The target was a PepSY domain-containing protein from Chloroflexota, possibly a single domain of it: MSPSETASQAAQAELARRLNVSAEQIQVVSIESVEWPDASLGCPQPGQMYIQVITPGYKVTLSAAGQRYEVHTDLKGRAVMCR

The starting binder was a nanobody (VHH): EVQLVESGGGVVQPGGSLRLSCVASRITDPLLSMAWYRQTPGNQRDWLATINILGSTKYADSVKGRFTVSRDNAKNTVYLQMNSLRPEDTALYYCRDNVYDYWGQGTLVTVSS

Here is the predicted structure of the unmutated complex.
């Protein structure tokens, strides 16, 4: 799979887990290539330290049940959501 | 940020009923995917029920048939209807946001004669 396909699948899986639905019920709206400033993938947690390395990845916009969600990924399929 | 506030706890006799509410204060997320938990002193929080983004529900065996989770999207509120209450249902009851992992402060339910 291409890196963007890997990212969209990882983002869908992560959101499906949180919404308690199947991945088939989640539509990919857009995928944007991003260089994150560190390993937090643009979602830093208070008090957490991150390696300060430019981290390539994606900003994946998803839709489920008429709601939009943003999931951040690296190239390796790590997926996070910001609070 | 999401803030969750539980309410509706109180003292009730065995066999009684209560309805708990969990109000979410977040303008941009009107649909809720939520879970209810309860906790007694010195123990871990026990999962009770989940309502997913589509409205489907799941229940722990200990409460199935007695508790019902539901949602009112217009009020950003999730409910836990508790029927046929028993003394062992006495606990602090929490709601939890499944998407962002926020917890409320809890509402106390006491089932006592």
């Amino acid at each position: 799979m291409s890196p963007s396909e890997t990212a969209s699948q990882a983002a869908q899986a992560e959101l499906a887990r949180r919404l308690n639905v199947s991945a088939e019920q989640i539509q990919v709206v857009s995928i944007e290539s991003v260089e994150w400033p560190d390993a937090s993938l643009g979602c830093p947690q208070p008090g957490q330290m991150y390696i300060q390395v430019i981290t390539p990845g994606y900003k994946v916009t998803l839709s489920a049940a008429g709601q939009r969600y943003e999931v951040h990924t690296d190239l390796k399929g790590r997926a996070v959501m910001c609070r | 940020e999401v803030q969750l506030v539980e309410s509706g706890g109180g003292v009730v006799q065995p066999g009684g009923s209560l309805r708990l509410s969990c109000v979410a204060s977040r303008i941009t997320d009107p649909l809720l995917s939520m879970a209810w938990y309860r906790q007694t002193p010195g123990n871990q929080r026990d999962w009770l029920a989940t309502i997913n983004i589509l409205g489907s529900t799941k229940y722990a065996d200990s409460v199935k048939g007695r508790f019902t989770v539901s949602r009112d999207n217009a009020k950003n509120t999730v409910y836990l209807q508790m029927n046929s209450l028993r003394p062992e249902d006495t606990a602090l009851y929490y709601c939890r946001d499944n998407v962002y992992d926020y917890w409320g402060q809890g509402t106390l339910v006491t089932v006592s004669s």

Residues are numbered sequentially along each chain, not by an antibody scheme. The site joined three stretches of the target: a helix end and loop (Arg18 to Val21), a region of strand and loop (Ala64 to Tyr69), and the C-terminal tail (Met81 to Arg83). All structures and effects were computed, and none was confirmed by experiment.

In the binder's CDR1, Pro30, Leu31 and Ser33 rested on target Gln67, Ala65 and Leu19, respectively. In CDR2, Asn52, Ile53 and Leu54 covered target Leu19 to Val21. In CDR3, Val99 met target Arg18 and Tyr69, while Tyr100 and Tyr102 lay along the target's tail. Each variant was made from the best design so far, called the parent, and compared with it.

The first variant, L31A+V99Y, was predicted to be strongly deleterious. Binder Leu31 had touched target Ala65, and binder Val99 had lain against target Tyr69 while its backbone hydrogen-bonded to Arg18. The variant could not be placed reliably on the target. Alanine may have been too short, or tyrosine too bulky.

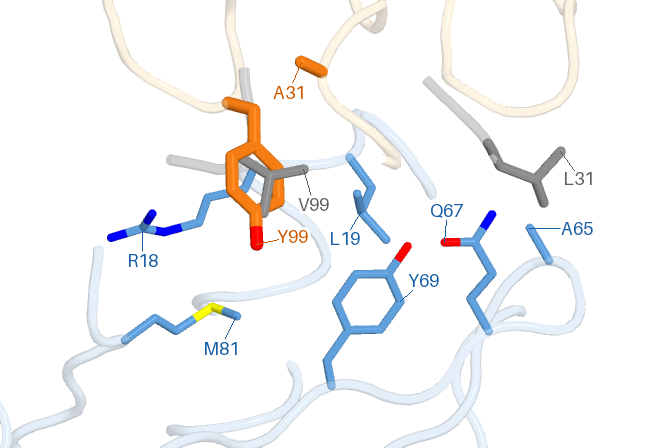
V99Y and L31A are shown near target Arg18, Ala65 and Tyr69, with old side chains in gray, new ones in orange and target residues in blue. Only one of the repeated predictions is pictured each time, with dashes for its possible hydrogen bonds; the text follows the consensus of the predictions, so the two can differ.

L54N+Y100K also had a large deleterious effect in the prediction. In the parent, Leu54 covered target Val21 and Tyr100 leaned on target Met81. The changes offered these nonpolar partners an amide and a charge, which may explain why no dependable complex emerged.

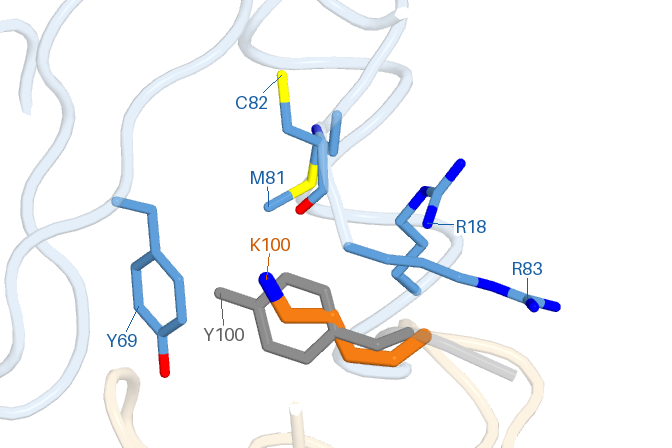
Y100K is overlaid on the parent's pose beside target Met81, Cys82 and Arg83.

For L31I+Y100K, the prediction was again severely deleterious, and the binding geometry became uncertain. Isoleucine kept a hydrophobic group at the position facing target Ala65, although it branches closer to the backbone. The lysine shared with the previous variant was the likelier cause, but it was not tested alone.

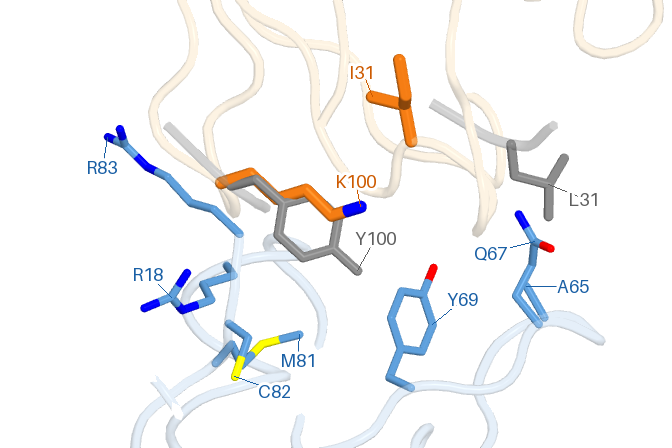
Y100K and L31I are superimposed on the parent's pose near target Ala65, Gln67, Met81 and Arg83.

D29G+D101L was predicted to be neutral, and the parent was kept. Binder Asp29 had only grazed target Gln67, and glycine made no lasting contact. Binder Asp101 had brushed target Arg18 and Arg83, whereas leucine formed a backbone hydrogen bond to Arg83. Binder Val99 also gained packing against target Arg18 and Leu19. The added contacts brought no net benefit, but neither aspartate appeared essential.

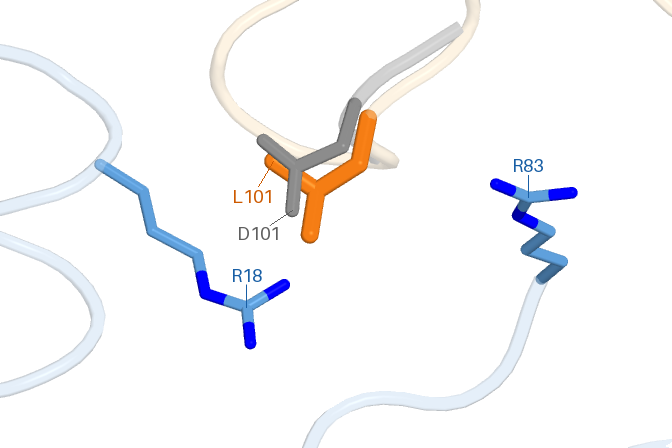
D101L is shown with target Arg18 and Arg83.

A strongly deleterious effect was predicted for S33L+Y102V. Binder Ser33 had sat against target Leu19 and binder Tyr102 against target Arg83, but the variant had no well-defined placement. Leucine may have crowded a space suited to serine, and valine lacks the flat ring that can lie along an arginine.

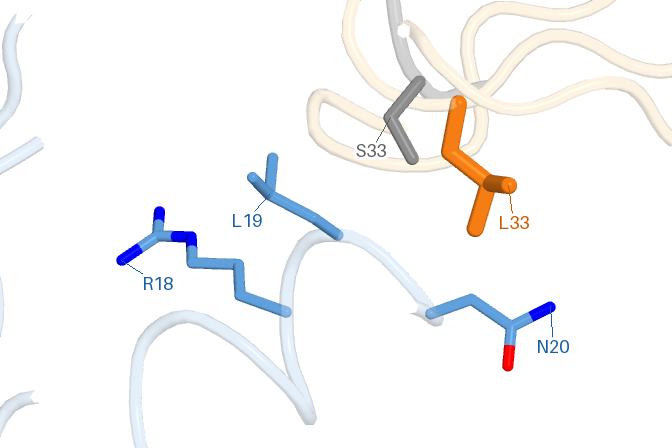
S33L appears beside target Arg18, Leu19 and Asn20.

D29V+K58T was predicted to be strongly beneficial and became the parent. Binder Val29 made no persistent contact where aspartate had grazed target Gln67. In CDR2, Thr58 just reached target Asn20, whereas lysine had had no regular partner. These marginal contacts did not explain so large a gain, and neither change could be credited alone.

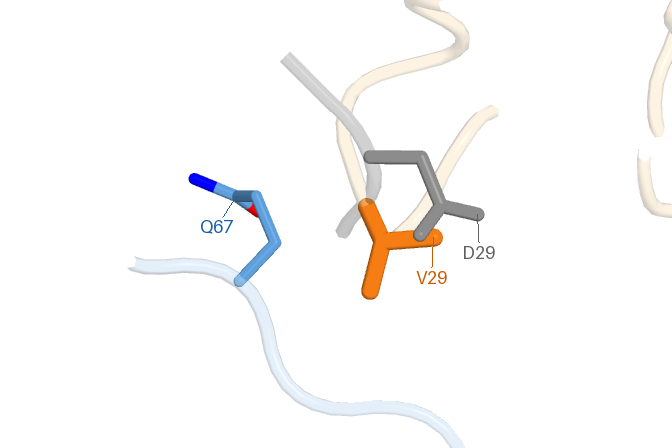
D29V is shown with target Gln67.

On this new parent, I53S+Y102L was predicted to be highly deleterious. Binder Ile53 had by now nestled among target Leu19, Ala64, Ala65 and Tyr69, and binder Tyr102 still lay on target Arg83. No reliable arrangement was found for the variant. A small polar serine probably left the hydrophobic patch uncovered, and losing the ring may have added to the cost.

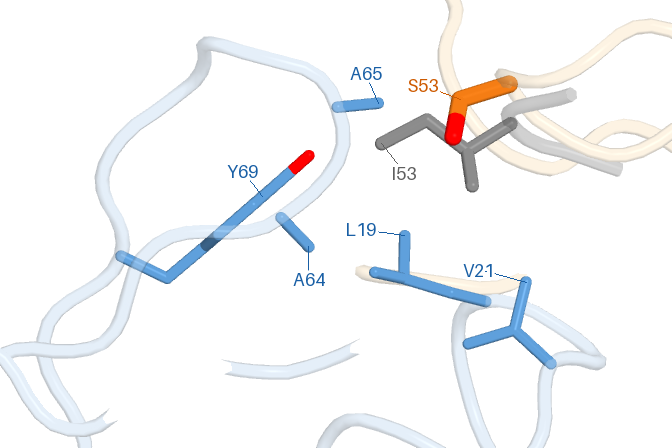
I53S is shown among target Leu19, Val21, Ala64, Ala65 and Tyr69.

S33M+D101E came out as strongly deleterious in the prediction. Binder Ser33 had touched target Leu19 and hydrogen-bonded to the backbone of Arg18. Methionine reached both Leu19 and Asn20 but lost that bond. Binder Asp101 had made a backbone hydrogen bond to target Arg83, which glutamate only skimmed. The broader packing apparently did not make up for the lost polar contacts.

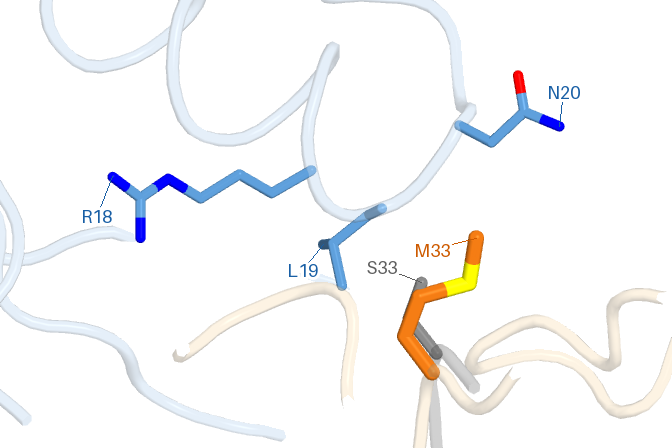
S33M is drawn next to target Arg18, Leu19 and Asn20.

The predicted effect of Y100F+D101H was severely deleterious. Both binder positions had bonded to target Arg83 through their backbones, and Tyr100 had also rested on target Met81 and Arg83. The variant could not be positioned with confidence. Backbone bonds can in principle survive substitution, so the missing hydroxyl or a shift in the loop may have been responsible.

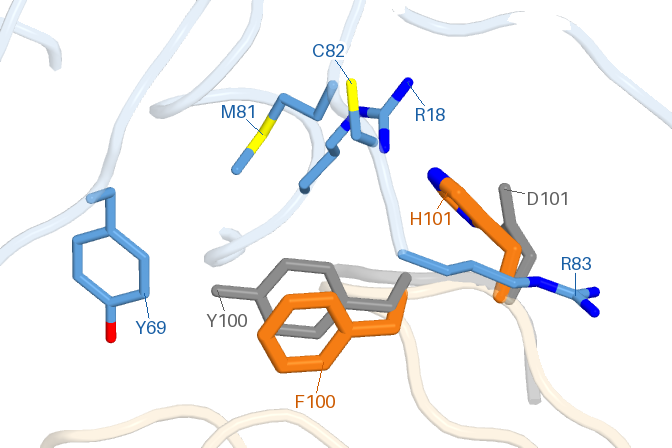
Y100F and D101H are laid onto the parent's pose near target Arg18, Met81 and Arg83.

P30D+Y100R was likewise predicted to be very deleterious, leaving no credible complex. Binder Pro30 had contacted target Gln67, and aspartate exchanged its rigid ring for a charge. Arginine at binder position 100 brought a positive charge toward target Arg83, where repulsion was plausible.

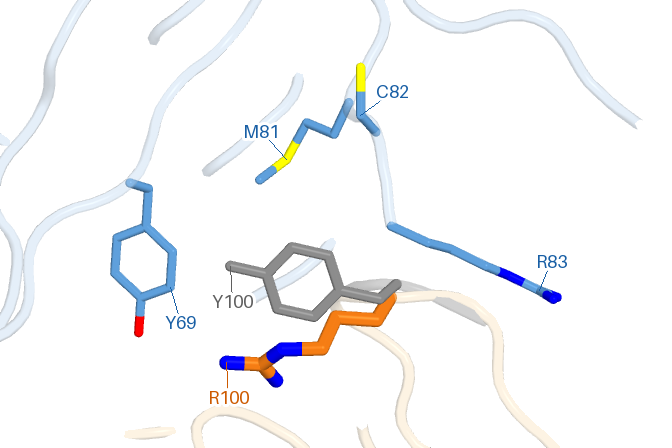
Y100R is overlaid on the parent's pose with target Tyr69, Met81 and Arg83.

With V99W+Y100E, the prediction was strongly deleterious. Binder Val99 had fitted against target Tyr69 and Met81, where tryptophan may have been too large. Glutamate might have complemented target Arg83, but it could not supply the aromatic surface that binder Tyr100 had offered. The binding mode was left unresolved.

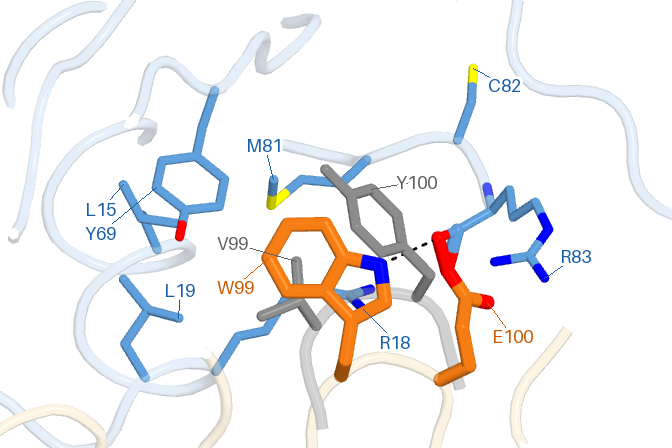
V99W and Y100E are shown with target Arg18, Tyr69, Met81 and Arg83.

N52V+Y102R carried a large deleterious effect as modelled. Binder Asn52 had lain against target Asn20 and hydrogen-bonded to its backbone, which a valine side chain cannot do. Replacing binder Tyr102 with arginine put a like charge at the position facing target Arg83. Either change could account for the lack of a settled orientation.

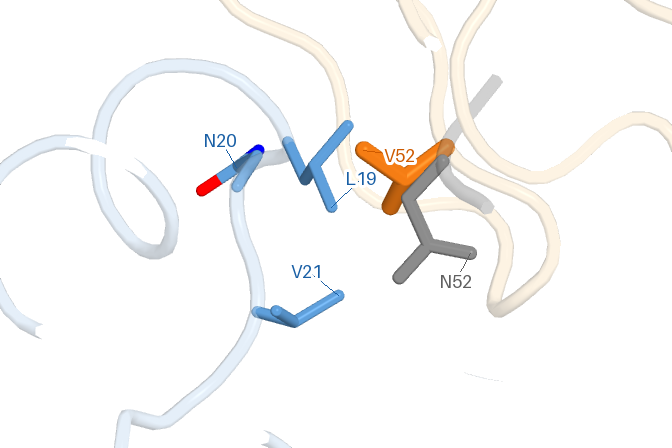
N52V appears beside target Leu19, Asn20 and Val21.

S33K+N52Y, too, was predicted to be highly deleterious, with no trustworthy placement. Binder Ser33 and Asn52 had hydrogen-bonded to the target backbone at Arg18 and Asn20, respectively. Such bonds depend on a close approach, which the longer side chains probably prevented.

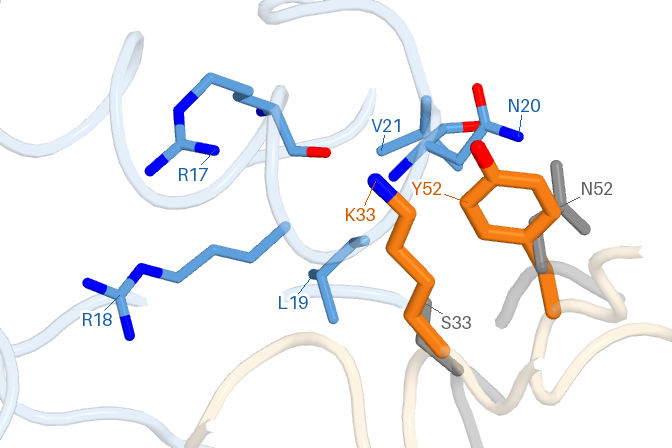
N52Y and S33K are superimposed on the parent's pose along target Arg17 to Val21.

P30Q+I53L was predicted to be beneficial, and both changes were carried forward. Binder Gln30 gave up proline's contact with target Gln67, but neighbouring Leu31 took it over and added a backbone hydrogen bond to target Tyr69. Binder Leu53 still covered target Leu19, Ala64 and Ala65, no longer reached Tyr69, and gained a bond between its backbone and that of Leu19. Elsewhere, binder Val99 exchanged packing on target Tyr69 for Arg18, and binder Ser33 lost its hydrogen bond. The interface seemed to have resettled, although the part played by each change was not separated.

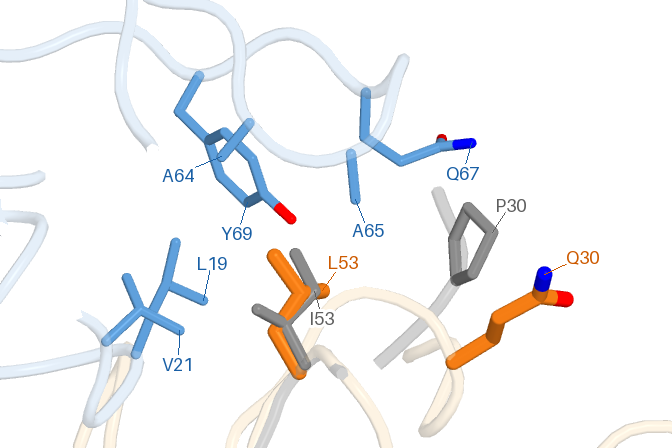
I53L and P30Q are shown with target Leu19, Ala64, Ala65, Gln67 and Tyr69.

Against that parent, T50N+V99E was predicted to be severely deleterious. Binder Thr50, in CDR2, had touched target Asn20, and binder Val99 had been bordered by target Arg18, Leu19 and Met81. The variant had no convincing fit. Even with an arginine nearby, a carboxylate may have been costly in such nonpolar surroundings.

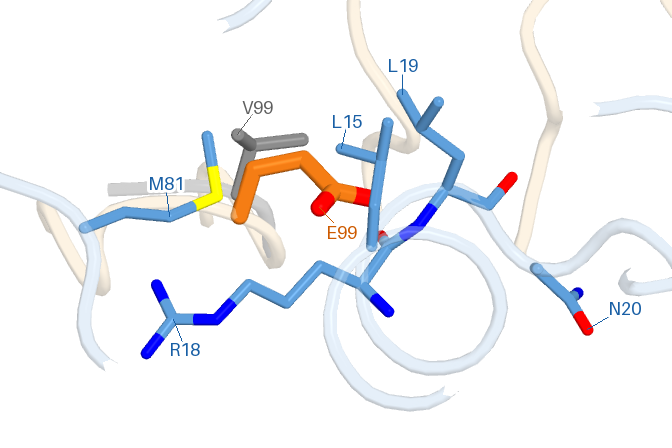
V99E is laid onto the parent's pose among target Arg18, Leu19 and Met81.

A large deleterious effect was also predicted for S33Y+V99Y. Binder Ser33 and Val99 had both pressed against target Leu19. Two aromatic rings converging there probably overfilled the space, consistent with the absence of a well-defined complex.

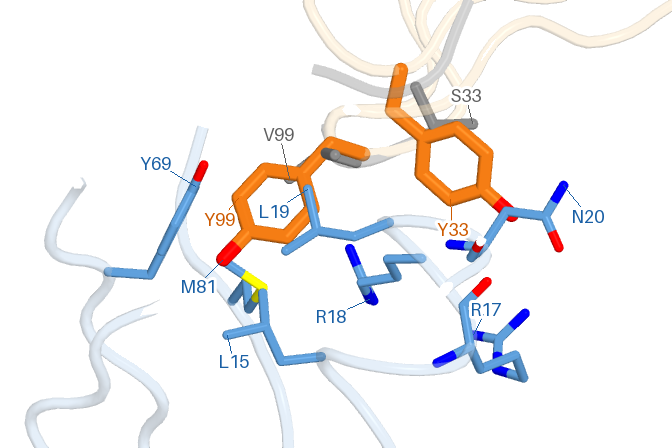
V99Y and S33Y are overlaid on the parent's pose around target Arg18, Leu19, Asn20 and Met81.

S33L+Y100F was predicted to be strongly deleterious, and its placement was uncertain. Binder Ser33 had contacted target Leu19, while binder Tyr100 had spanned target Met81, Cys82 and Arg83. The serine made no hydrogen bond to the target in this parent, so its small size may have been what mattered, although loss of the tyrosine hydroxyl could not be excluded.

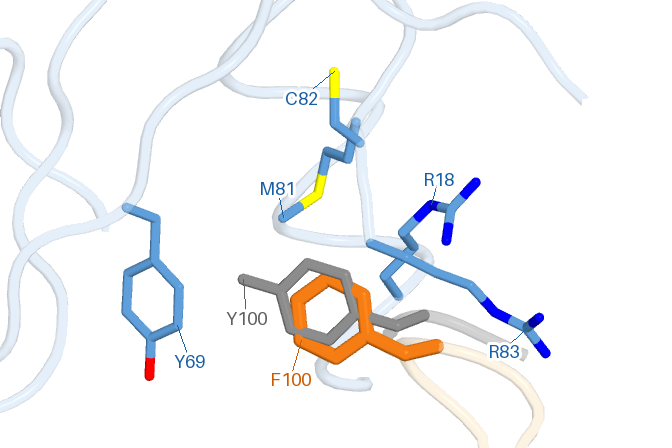
Y100F is shown beside target Met81, Cys82 and Arg83.

The best design overall, D29V+P30Q+I53L+K58T, had a confidently modelled interface and was predicted to be far better than the start: EVQLVESGGGVVQPGGSLRLSCVASRITVQLLSMAWYRQTPGNQRDWLATINLLGSTTYADSVKGRFTVSRDNAKNTVYLQMNSLRPEDTALYYCRDNVYDYWGQGTLVTVSS

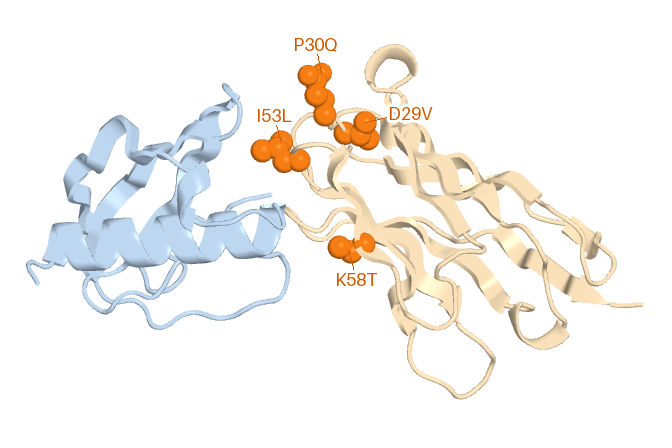
The whole final complex is shown with the target in pale blue, the binder in pale orange and the side chains that differ from the start as orange spheres.

For this target, the predictions favored a binder that fitted closely around target Arg18 to Val21. That meant a small Ser33, a hydrogen-bonding Asn52 with Thr50 alongside, and a compact, nonpolar Val99. They also favored aliphatic side chains at binder position 53, over target Leu19, Ala64 and Ala65, and at position 54, over target Val21, with binder Leu31 meeting target Gln67 and Tyr69. The target's tail was best served by binder Tyr100 and Tyr102, together with hydrogen bonds from the CDR3 backbone to target Arg83. Binder Val29 and Thr58 were favored as a pair despite their scant contact, as were Gln30 and Leu53.

The predictions disfavored variants that enlarged binder position 33, put bulk or charge at 99, replaced Asn52 or either of these tyrosines, or made 53 or 54 polar. Because every variant carried two changes, each preference for a single position remained an inference.